# Mutating a minibinder against a putative bacterial 3-methyladenine DNA glycosylase

The target was a putative bacterial 3-methyladenine DNA glycosylase, or possibly one domain of it: MPTRQDRAIADVNRTTPTSGGNPLLADAEFPDFLDLTAEEAAEQLLGCFLERTIEGERVVVRIVETEAYDQEDAASHSYRGQTARTEVMFGPAGHLYVYFTYGMHYCCNVVTGVDGYGSAALIRAAEPVTGLQSIEDRRGVTGVGATNGPAKLCQALAVDLDLRGHDLRAEPLKLLRGELGPDEEVTRTTRVGITKATEMARRFYITGNRFVSKPWVA

The starting design was a 69-residue minibinder: MTFKDFLKKYFGITVTDDELLDLADEHAYPPGPEDAPYMYQLNVLYEEFIANPDPAKQEEIVKEFKERQ

Predicted starting complex, target first:
Amino acid sequence: MPTRQDRAIADVNRTTPTSGGNPLLADAEFPDFLDLTAEEAAEQLLGCFLERTIEGERVVVRIVETEAYDQEDAASHSYRGQTARTEVMFGPAGHLYVYFTYGMHYCCNVVTGVDGYGSAALIRAAEPVTGLQSIEDRRGVTGVGATNGPAKLCQALAVDLDLRGHDLRAEPLKLLRGELGPDEEVTRTTRVGITKATEMARRFYITGNRFVSKPWVA
Amino acid sequence: MTFKDFLKKYFGITVTDDELLDLADEHAYPPGPEDAPYMYQLNVLYEEFIANPDPAKQEEIVKEFKERQ
Repeated sequence: MPTRQDRAIADVNRTTPTSGGNPLLADAEFPDFLDLTAEEAAEQLLGCFLERTIEGERVVVRIVETEAYDQEDAASHSYRGQTARTEVMFGPAGHLYVYFTYGMHYCCNVVTGVDGYGSAALIRAAEPVTGLQSIEDRRGVTGVGATNGPAKLCQALAVDLDLRGHDLRAEPLKLLRGELGPDEEVTRTTRVGITKATEMARRFYITGNRFVSKPWVA
Repeated sequence: MTFKDFLKKYFGITVTDDELLDLADEHAYPPGPEDAPYMYQLNVLYEEFIANPDPAKQEEIVKEFKERQ
């Protein structure tokens, strides 16, 4: 009969060096830029972390691709004003806007801007940092395909409507400040798969990162 | 009933889970229903369908959508 105690101790200690977690997360704080515009926040979210706790297991991903949406943008869910679906977008910054799509999937966004203004940053892709096995098991695939798209990312982190409106300061899903590395650059370009405002350069990604969902090749 | 079952039963459309995932990733931020891809319009219809558990209402919801096509 298998014992139930051995997994937790090993996983925590092996996901990071001896600091008791990922060294980049040891003193990480909640970002202070989320009340800025969706464009400003979406760009600064690159390199930040999402830390998910699922049944006592900790999973961490690093955000590598975002898109900005606001209520003056014809591509945004908030363009036509607040509805029951979009009310979270018009709420306080730093909360999670989640929606159900294509009958079985979810996408999630970080709410940005001032309370009452409908704006958010879609999290399009992230790279695993901690808990890669859990991510790949949940996705049923390995490699970059585990988290190189917004619906894939939600599936990897077990994000669904139970987290709609969730305050990202708190468990079980926390947003933590992180920085781009000294050799990392940002690409700003057009957004994926929209049919309105297609010319607006409101997609941001870490240039050359393998987990970017739709890299532009010049 | 699942979205896949709904699509098959009412529209004769067969899709895989991977194809729906690809659609969700590609069209993660669809505009309002009238400007959205057809498959997203069917997703919106499906959401209305499952929100109304009365079978007679469900049939009417689908019928009205088809009559507008």

Every structure and binding outcome here was computed, not measured.

In the starting model, binder helix 2 lay against target Y102, M104 and H105, with binder D25 pairing with target K152. The following loop set binder Y29 among target Y69, H77, Y99 and L122 and ran past target T195 and K196. Helices 1 and 3 also touched target Y102. Each mutant was built on, and compared with, the best design so far, called the reference.

## L to M at position 20 and E to Y at position 47

With L to M at position 20 and E to Y at position 47, interaction with the target was predicted to be disfavored. On helix 2, M20 still touched target M104 and added Y102, while Y47 on helix 3 met target F100 as the glutamate had. Binder L21 lost its backbone hydrogen bond to target H105, but the contacts gave no clear culprit.

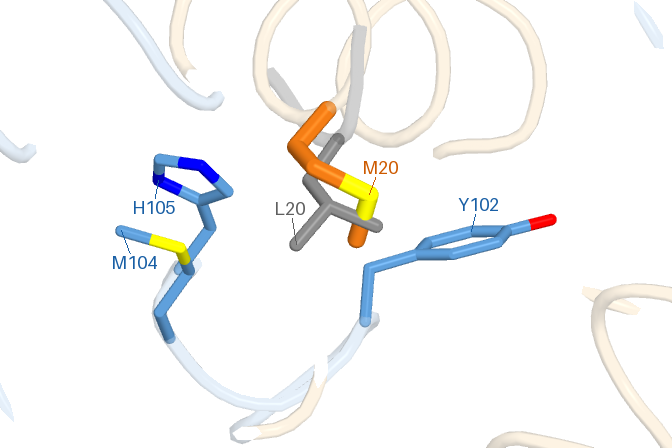
L to M at position 20, with the old side chain gray, the new one orange, and target Y102, M104 and H105 blue. These views use one predicted model apiece and draw its polar contacts as dashes; the text counts only contacts that most of the models share.

## E to Q at position 26

Basically, E to Q at position 26 left predicted binding about where it was. Removing this helix 2 charge broke the salt bridge to target K214, and the glutamine only grazed target V192 and G193. That salt bridge apparently contributed little, and the reference stayed.

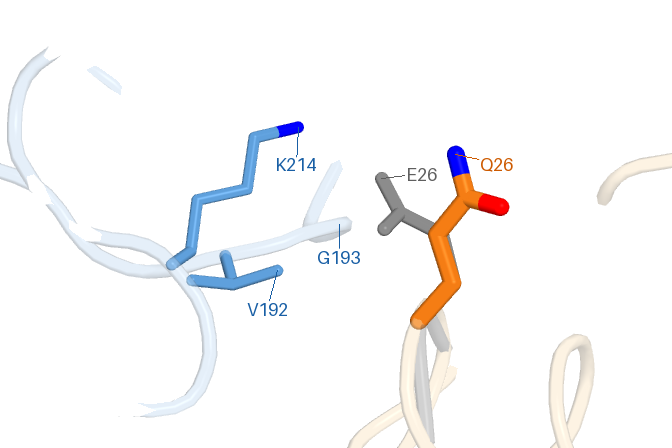
E to Q at position 26, with target V192, G193 and K214.

## L to I at position 20

The calculations indicated that L to I at position 20 was roughly neutral toward complex formation. The branched side chain kept target M104 and reached Y102, while binder L21 lost its backbone hydrogen bond to target H105. These changes may have been minor or may have offset each other. L20 was retained.

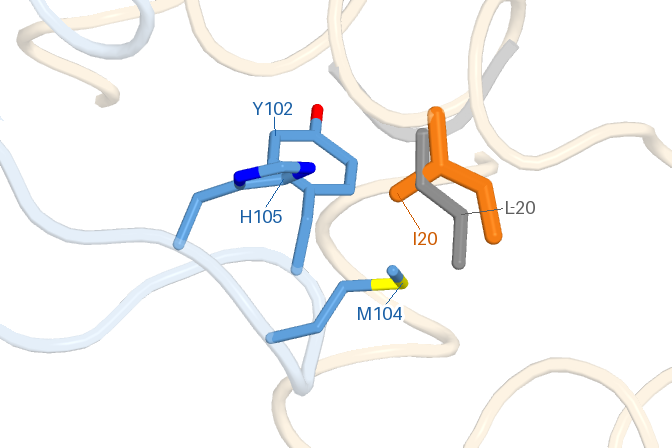
L to I at position 20, with target Y102, M104 and H105.

## L to M at position 21 and E to D at position 34

Introduced together, L to M at position 21 and E to D at position 34 were neutral for modelled binding and were not kept. M21 preserved the leucine's helix 2 contacts with target H105, A151 and K152 and extended to Q155. In the loop, the shorter D34 gave up the salt bridge to target R80 and found no lasting partner.

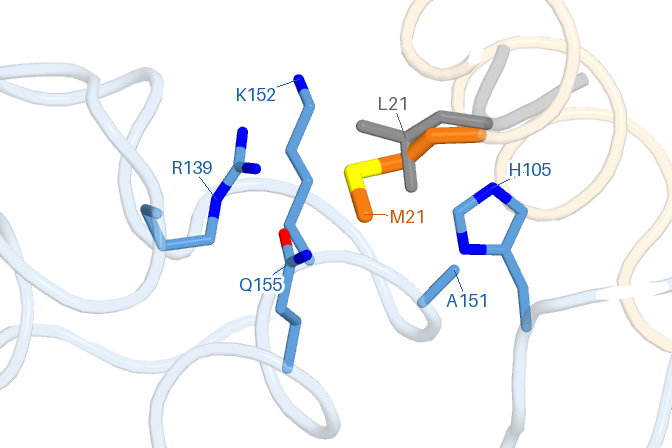
L to M at position 21, with target H105, A151, K152 and Q155.

## L to V at position 21 and Y to M at position 29

With L to V at position 21 and Y to M at position 29, interaction was predicted to be favored, and this mutant became the reference. V21 still sat against target H105, A151 and K152, though without the backbone hydrogen bond. M29 kept only target Y69 and H77 of the tyrosine's partners, dropping the hydrogen bond to N109.

Elsewhere, binder D22 gained a salt bridge to target K152, binder H27 switched from target G193 to Y102, and the backbone of binder Y40 also bonded to that tyrosine. A flexible methionine may have let the binder settle more comfortably, but neither mutation was tested alone.

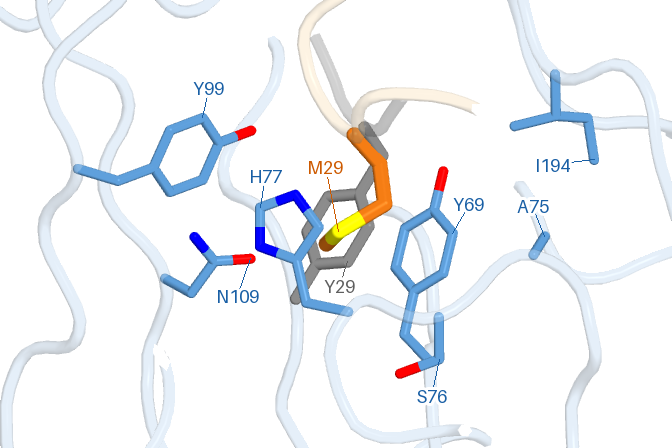
Y to M at position 29, with target Y69, H77, Y99 and N109.

## A to T at position 24 and H to Y at position 27

A to T at position 24 with H to Y at position 27 pushed predicted binding sharply downward. Both sat on helix 2. T24 added target T101 and A151 to the alanine's Y102 and H105 contacts, while Y27 lost the hydrogen bond to target Y102 and rested on G193. Binder D25 also lost its bond to the backbone of target K152. Crowding by the larger side chains was a plausible cause, and the pair was dropped.

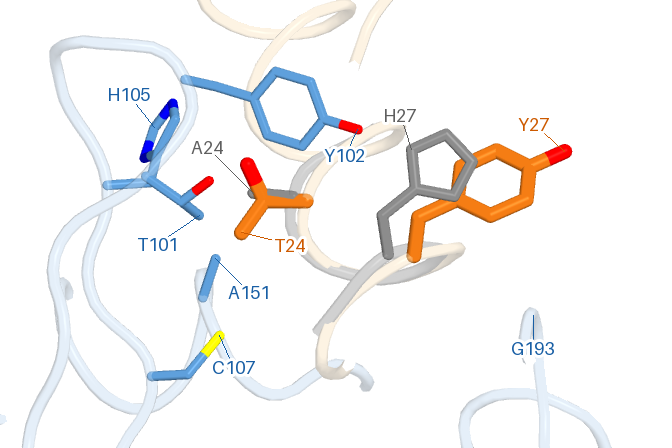
A to T at position 24 and H to Y at position 27, with target T101, Y102, H105, A151 and G193.

## V to L at position 21 and P to Q at position 30

The calculations indicated that V to L at position 21 with P to Q at position 30 favored complex formation, and both were carried forward. The restored leucine regained its backbone hydrogen bond to target H105. In the loop, proline had simply leaned on target H77, whereas Q30 bonded to it through its own backbone and used its amide to reach target T195 and the G193 backbone. Binder H27 returned to target G193, and binder D22 lost its salt bridge. The added hydrogen bonds could explain the gain, though the credit could not be divided between the mutations.

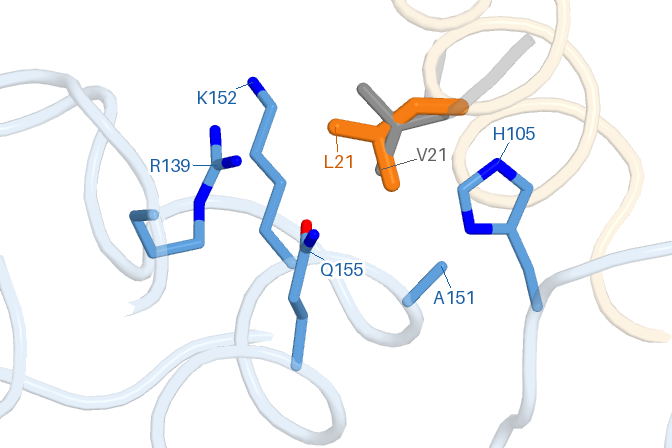
V to L at position 21, with target H105, A151, K152 and Q155.

## D to E at position 22

Introduced into this binder, D to E at position 22 was a neutral change for predicted binding. The aspartate on helix 2 had only brushed target K152, and the longer glutamate formed a salt bridge with it. Meanwhile, binder Y40 lost its backbone bond to target Y102. With no evident net benefit from the charge pair, D22 stayed.

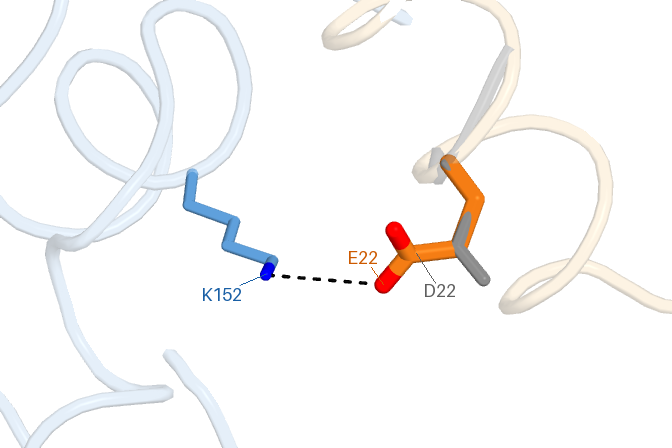
D to E at position 22, with target K152.

## Q to F at position 30 and P to R at position 31

In the mutant with Q to F at position 30 and P to R at position 31, modelled interaction was disfavored. F30 lost the glutamine's hydrogen bonds to target H77, G193 and T195. R31 exchanged the proline's packing against target A75 and K196 for glancing contact along A74 to H77. A phenyl ring cannot replace an amide's hydrogen bonds, which may have been part of the cost. Neither mutation was kept.

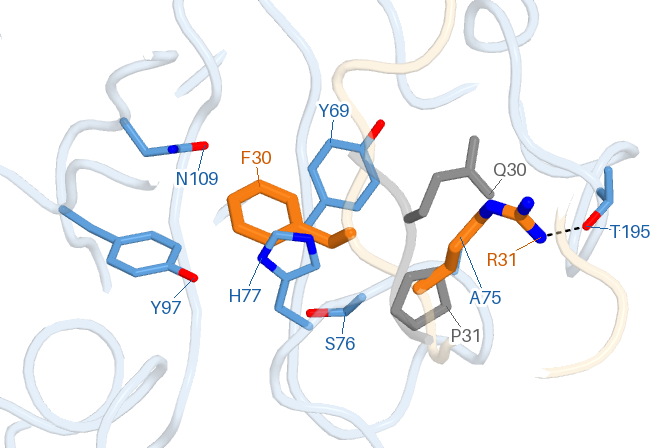
Q to F at position 30 and P to R at position 31, with the old binder laid onto the new pose beside target A75, S76, H77 and T195.

## E to D at position 47

Basically, E to D at position 47 moved predicted binding neither up nor down. The glutamate on helix 3 had hardly reached target F100 and T101, and the shorter aspartate made no consistent contact, so there was probably little to lose. The reference was unchanged.

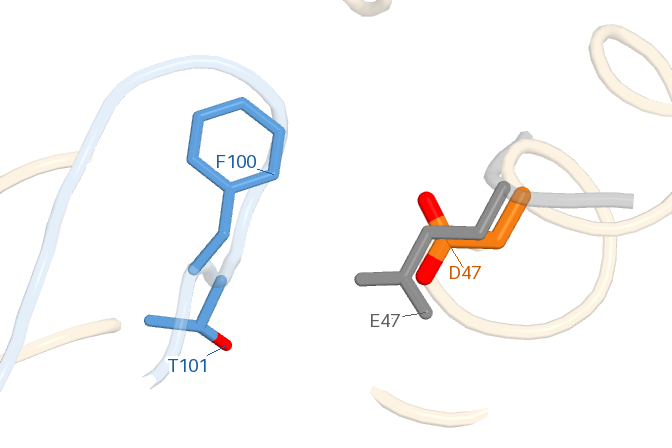
E to D at position 47, with target F100 and T101.

## M to E at position 29 and Q to N at position 30

The calculations indicated that M to E at position 29 with Q to N at position 30 disfavored complex formation, so both were discarded. E29 kept the methionine's contacts with target Y69 and H77 and added hydrogen bonds to H77. N30 still bonded to target G193 and T195 but lost the backbone bond to H77. Stripping water from a carboxylate among aromatic rings may have cost more than the new bonds repaid, although the shorter amide could also have contributed.

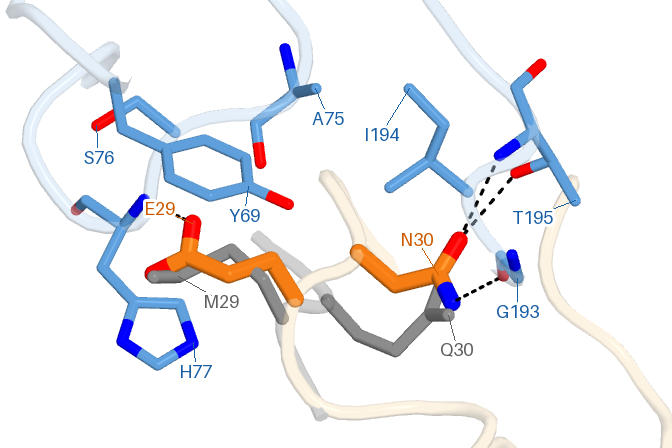
M to E at position 29 and Q to N at position 30, with target Y69, H77, G193 and T195.

## L to M at position 23 and Y to V at position 40

Together, L to M at position 23 and Y to V at position 40 were a setback for predicted binding and were not adopted. M23 on helix 2 touched target Y102 as leucine had. On helix 3, the small V40 scarcely reached that ring, losing both the tyrosine's packing and its backbone hydrogen bond. Binder Q30 also lost its bonds to target H77 and G193. Poorer coverage of target Y102 seemed a likely contributor.

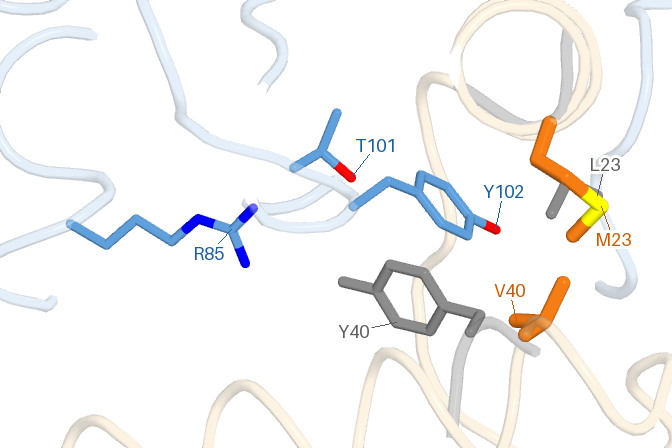
Y to V at position 40 and L to M at position 23, with target R85, T101 and Y102.

## P to W at position 31

With P to W at position 31, interaction was predicted to be favored, and the mutant became the reference. Proline had touched target A75 and K196. Tryptophan lay against target H77, Y79, R80 and K196, made hydrogen-bond contacts with the target backbone at A74, A75 and S76, and bonded to target K196 through its own backbone. Binder H27 shifted from target G193 to Y102.

Here a single mutation accounted for the gain. The indole probably suited this patch by offering both a broad face for rings and long side chains and an NH for backbone carbonyls.

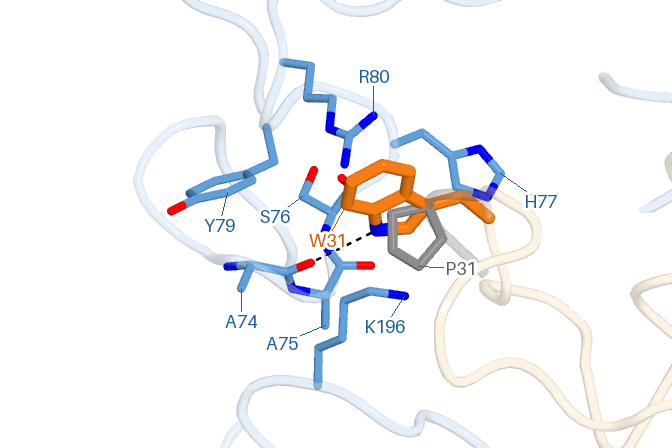
P to W at position 31, with target A74, A75, S76, H77, Y79, R80 and K196.

## H to L at position 27 and Q to T at position 30

H to L at position 27 with Q to T at position 30 drove predicted binding far downward. L27 still touched target Y102 but could not hydrogen-bond to it as histidine had. T30 merely skimmed target H77, losing the bonds to it, G193 and T195. Lost polarity at one position and lost reach at the other were reasonable explanations, and the reference stood.

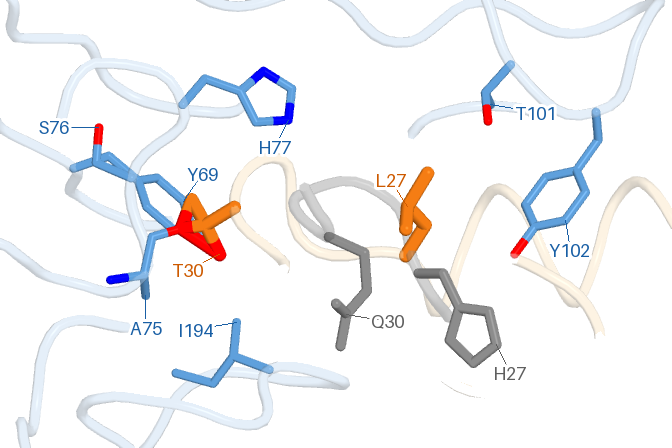
Q to T at position 30 and H to L at position 27, with target H77, Y102 and I194.

## D to Q at position 25 and Q to S at position 30

The calculations indicated that D to Q at position 25 with Q to S at position 30 strongly disfavored complex formation. Q25 preserved the hydrogen bonds to target R124, A151 and K152 but lost the K152 salt bridge and the P150 contact. S30 lost the glutamine's bonds and only just reached target T195. Either the missing charge or the shortened side chain could have dominated, and both mutations were dropped.

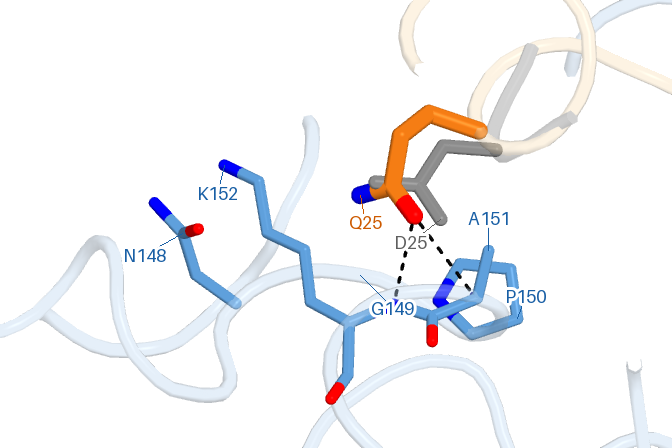
D to Q at position 25, with target G149, P150, A151 and K152.

## F to R at position 3 and H to S at position 27

Introduced together, F to R at position 3 and H to S at position 27 were a major setback for predicted binding and were rejected. In the reference, F3 on helix 1 covered target Y102 and G103, and binder H27 bonded to the same tyrosine. The mutant could not be placed reliably on the target, so its contacts were unknown, and disruption around that ring remained a guess.

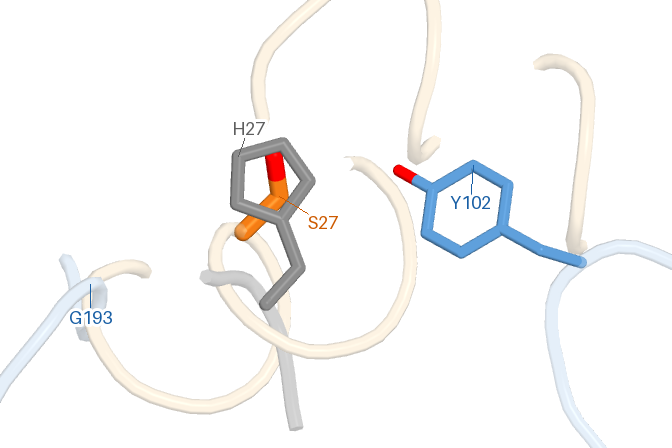
H to S at position 27, with the mutant laid onto the earlier design's pose beside target Y102 and G193.

## L to F at position 23 and M to Q at position 29

With L to F at position 23 and M to Q at position 29, modelled interaction was heavily disfavored, and neither was kept. F23 maintained the leucine's contact with target Y102. In this reference M29 reached target Y69, H77, Y99 and L122, but Q29 retained only the first two, and binder positions 29 and 30 both lost backbone bonds to target H77. Binder H27 also lost its bond to target Y102. The amide may have suited the pocket poorly, or the bulkier F23 may have shifted its neighbors.

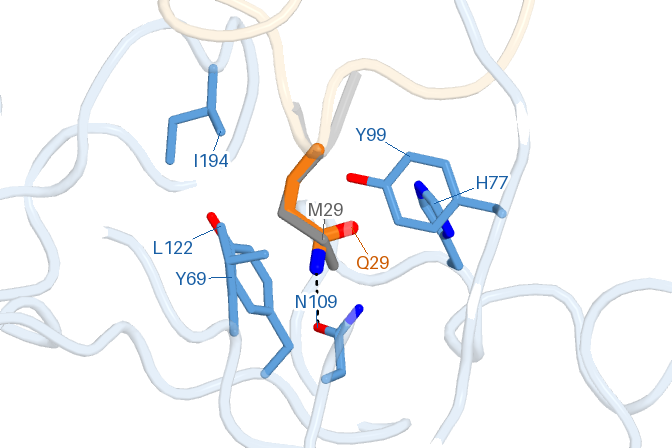
M to Q at position 29, with target Y69, H77, Y99 and L122.

## What the target wants from a binder

The best design was the reference established by P to W at position 31: MTFKDFLKKYFGITVTDDELLDLADEHAMQWGPEDAPYMYQLNVLYEEFIANPDPAKQEEIVKEFKERQ

It also carried Y to M at position 29 and P to Q at position 30, with position 21 back at leucine. Its predicted binding was far better than the starting design's, and its interface was modelled with confidence.

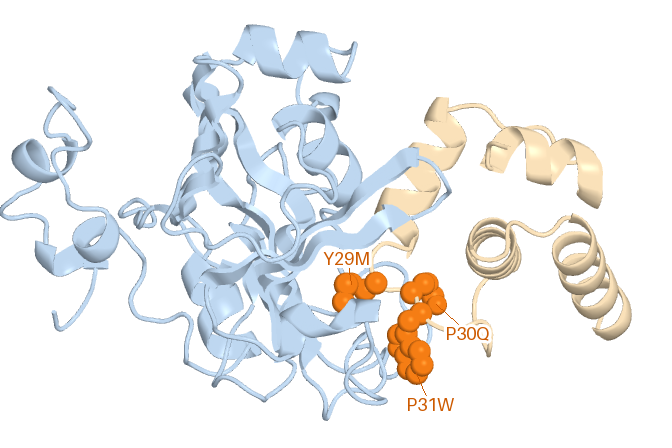
The final complex, with the target pale blue, the binder pale orange and side chains that differ from the start as orange spheres.

The predictions favored a binder loop with a flexible hydrophobic residue at 29 for the pocket at target Y69, H77, Y99 and L122, a long amide at 30 for target G193 and T195, and tryptophan at 31 for target A74 to R80 and K196. Only the tryptophan's benefit was isolated.

Around that loop, paired mutations suggested keeping binder D25 acidic against target K152, binder A24 small, and binder H27 able to hydrogen-bond. The favored designs also had hydrophobic side chains at 20 and 21 over target M104 and H105, with binder F3, L23 and Y40 surrounding target Y102.

Adjusting the acidic residues at binder positions 22, 26 and 34, or shortening the one at 47, made little predicted difference. The models argued against combinations that put a polar or charged residue at 29, replaced the glutamine at 30, enlarged 24 and 27, or removed the aromatic side chains around target Y102.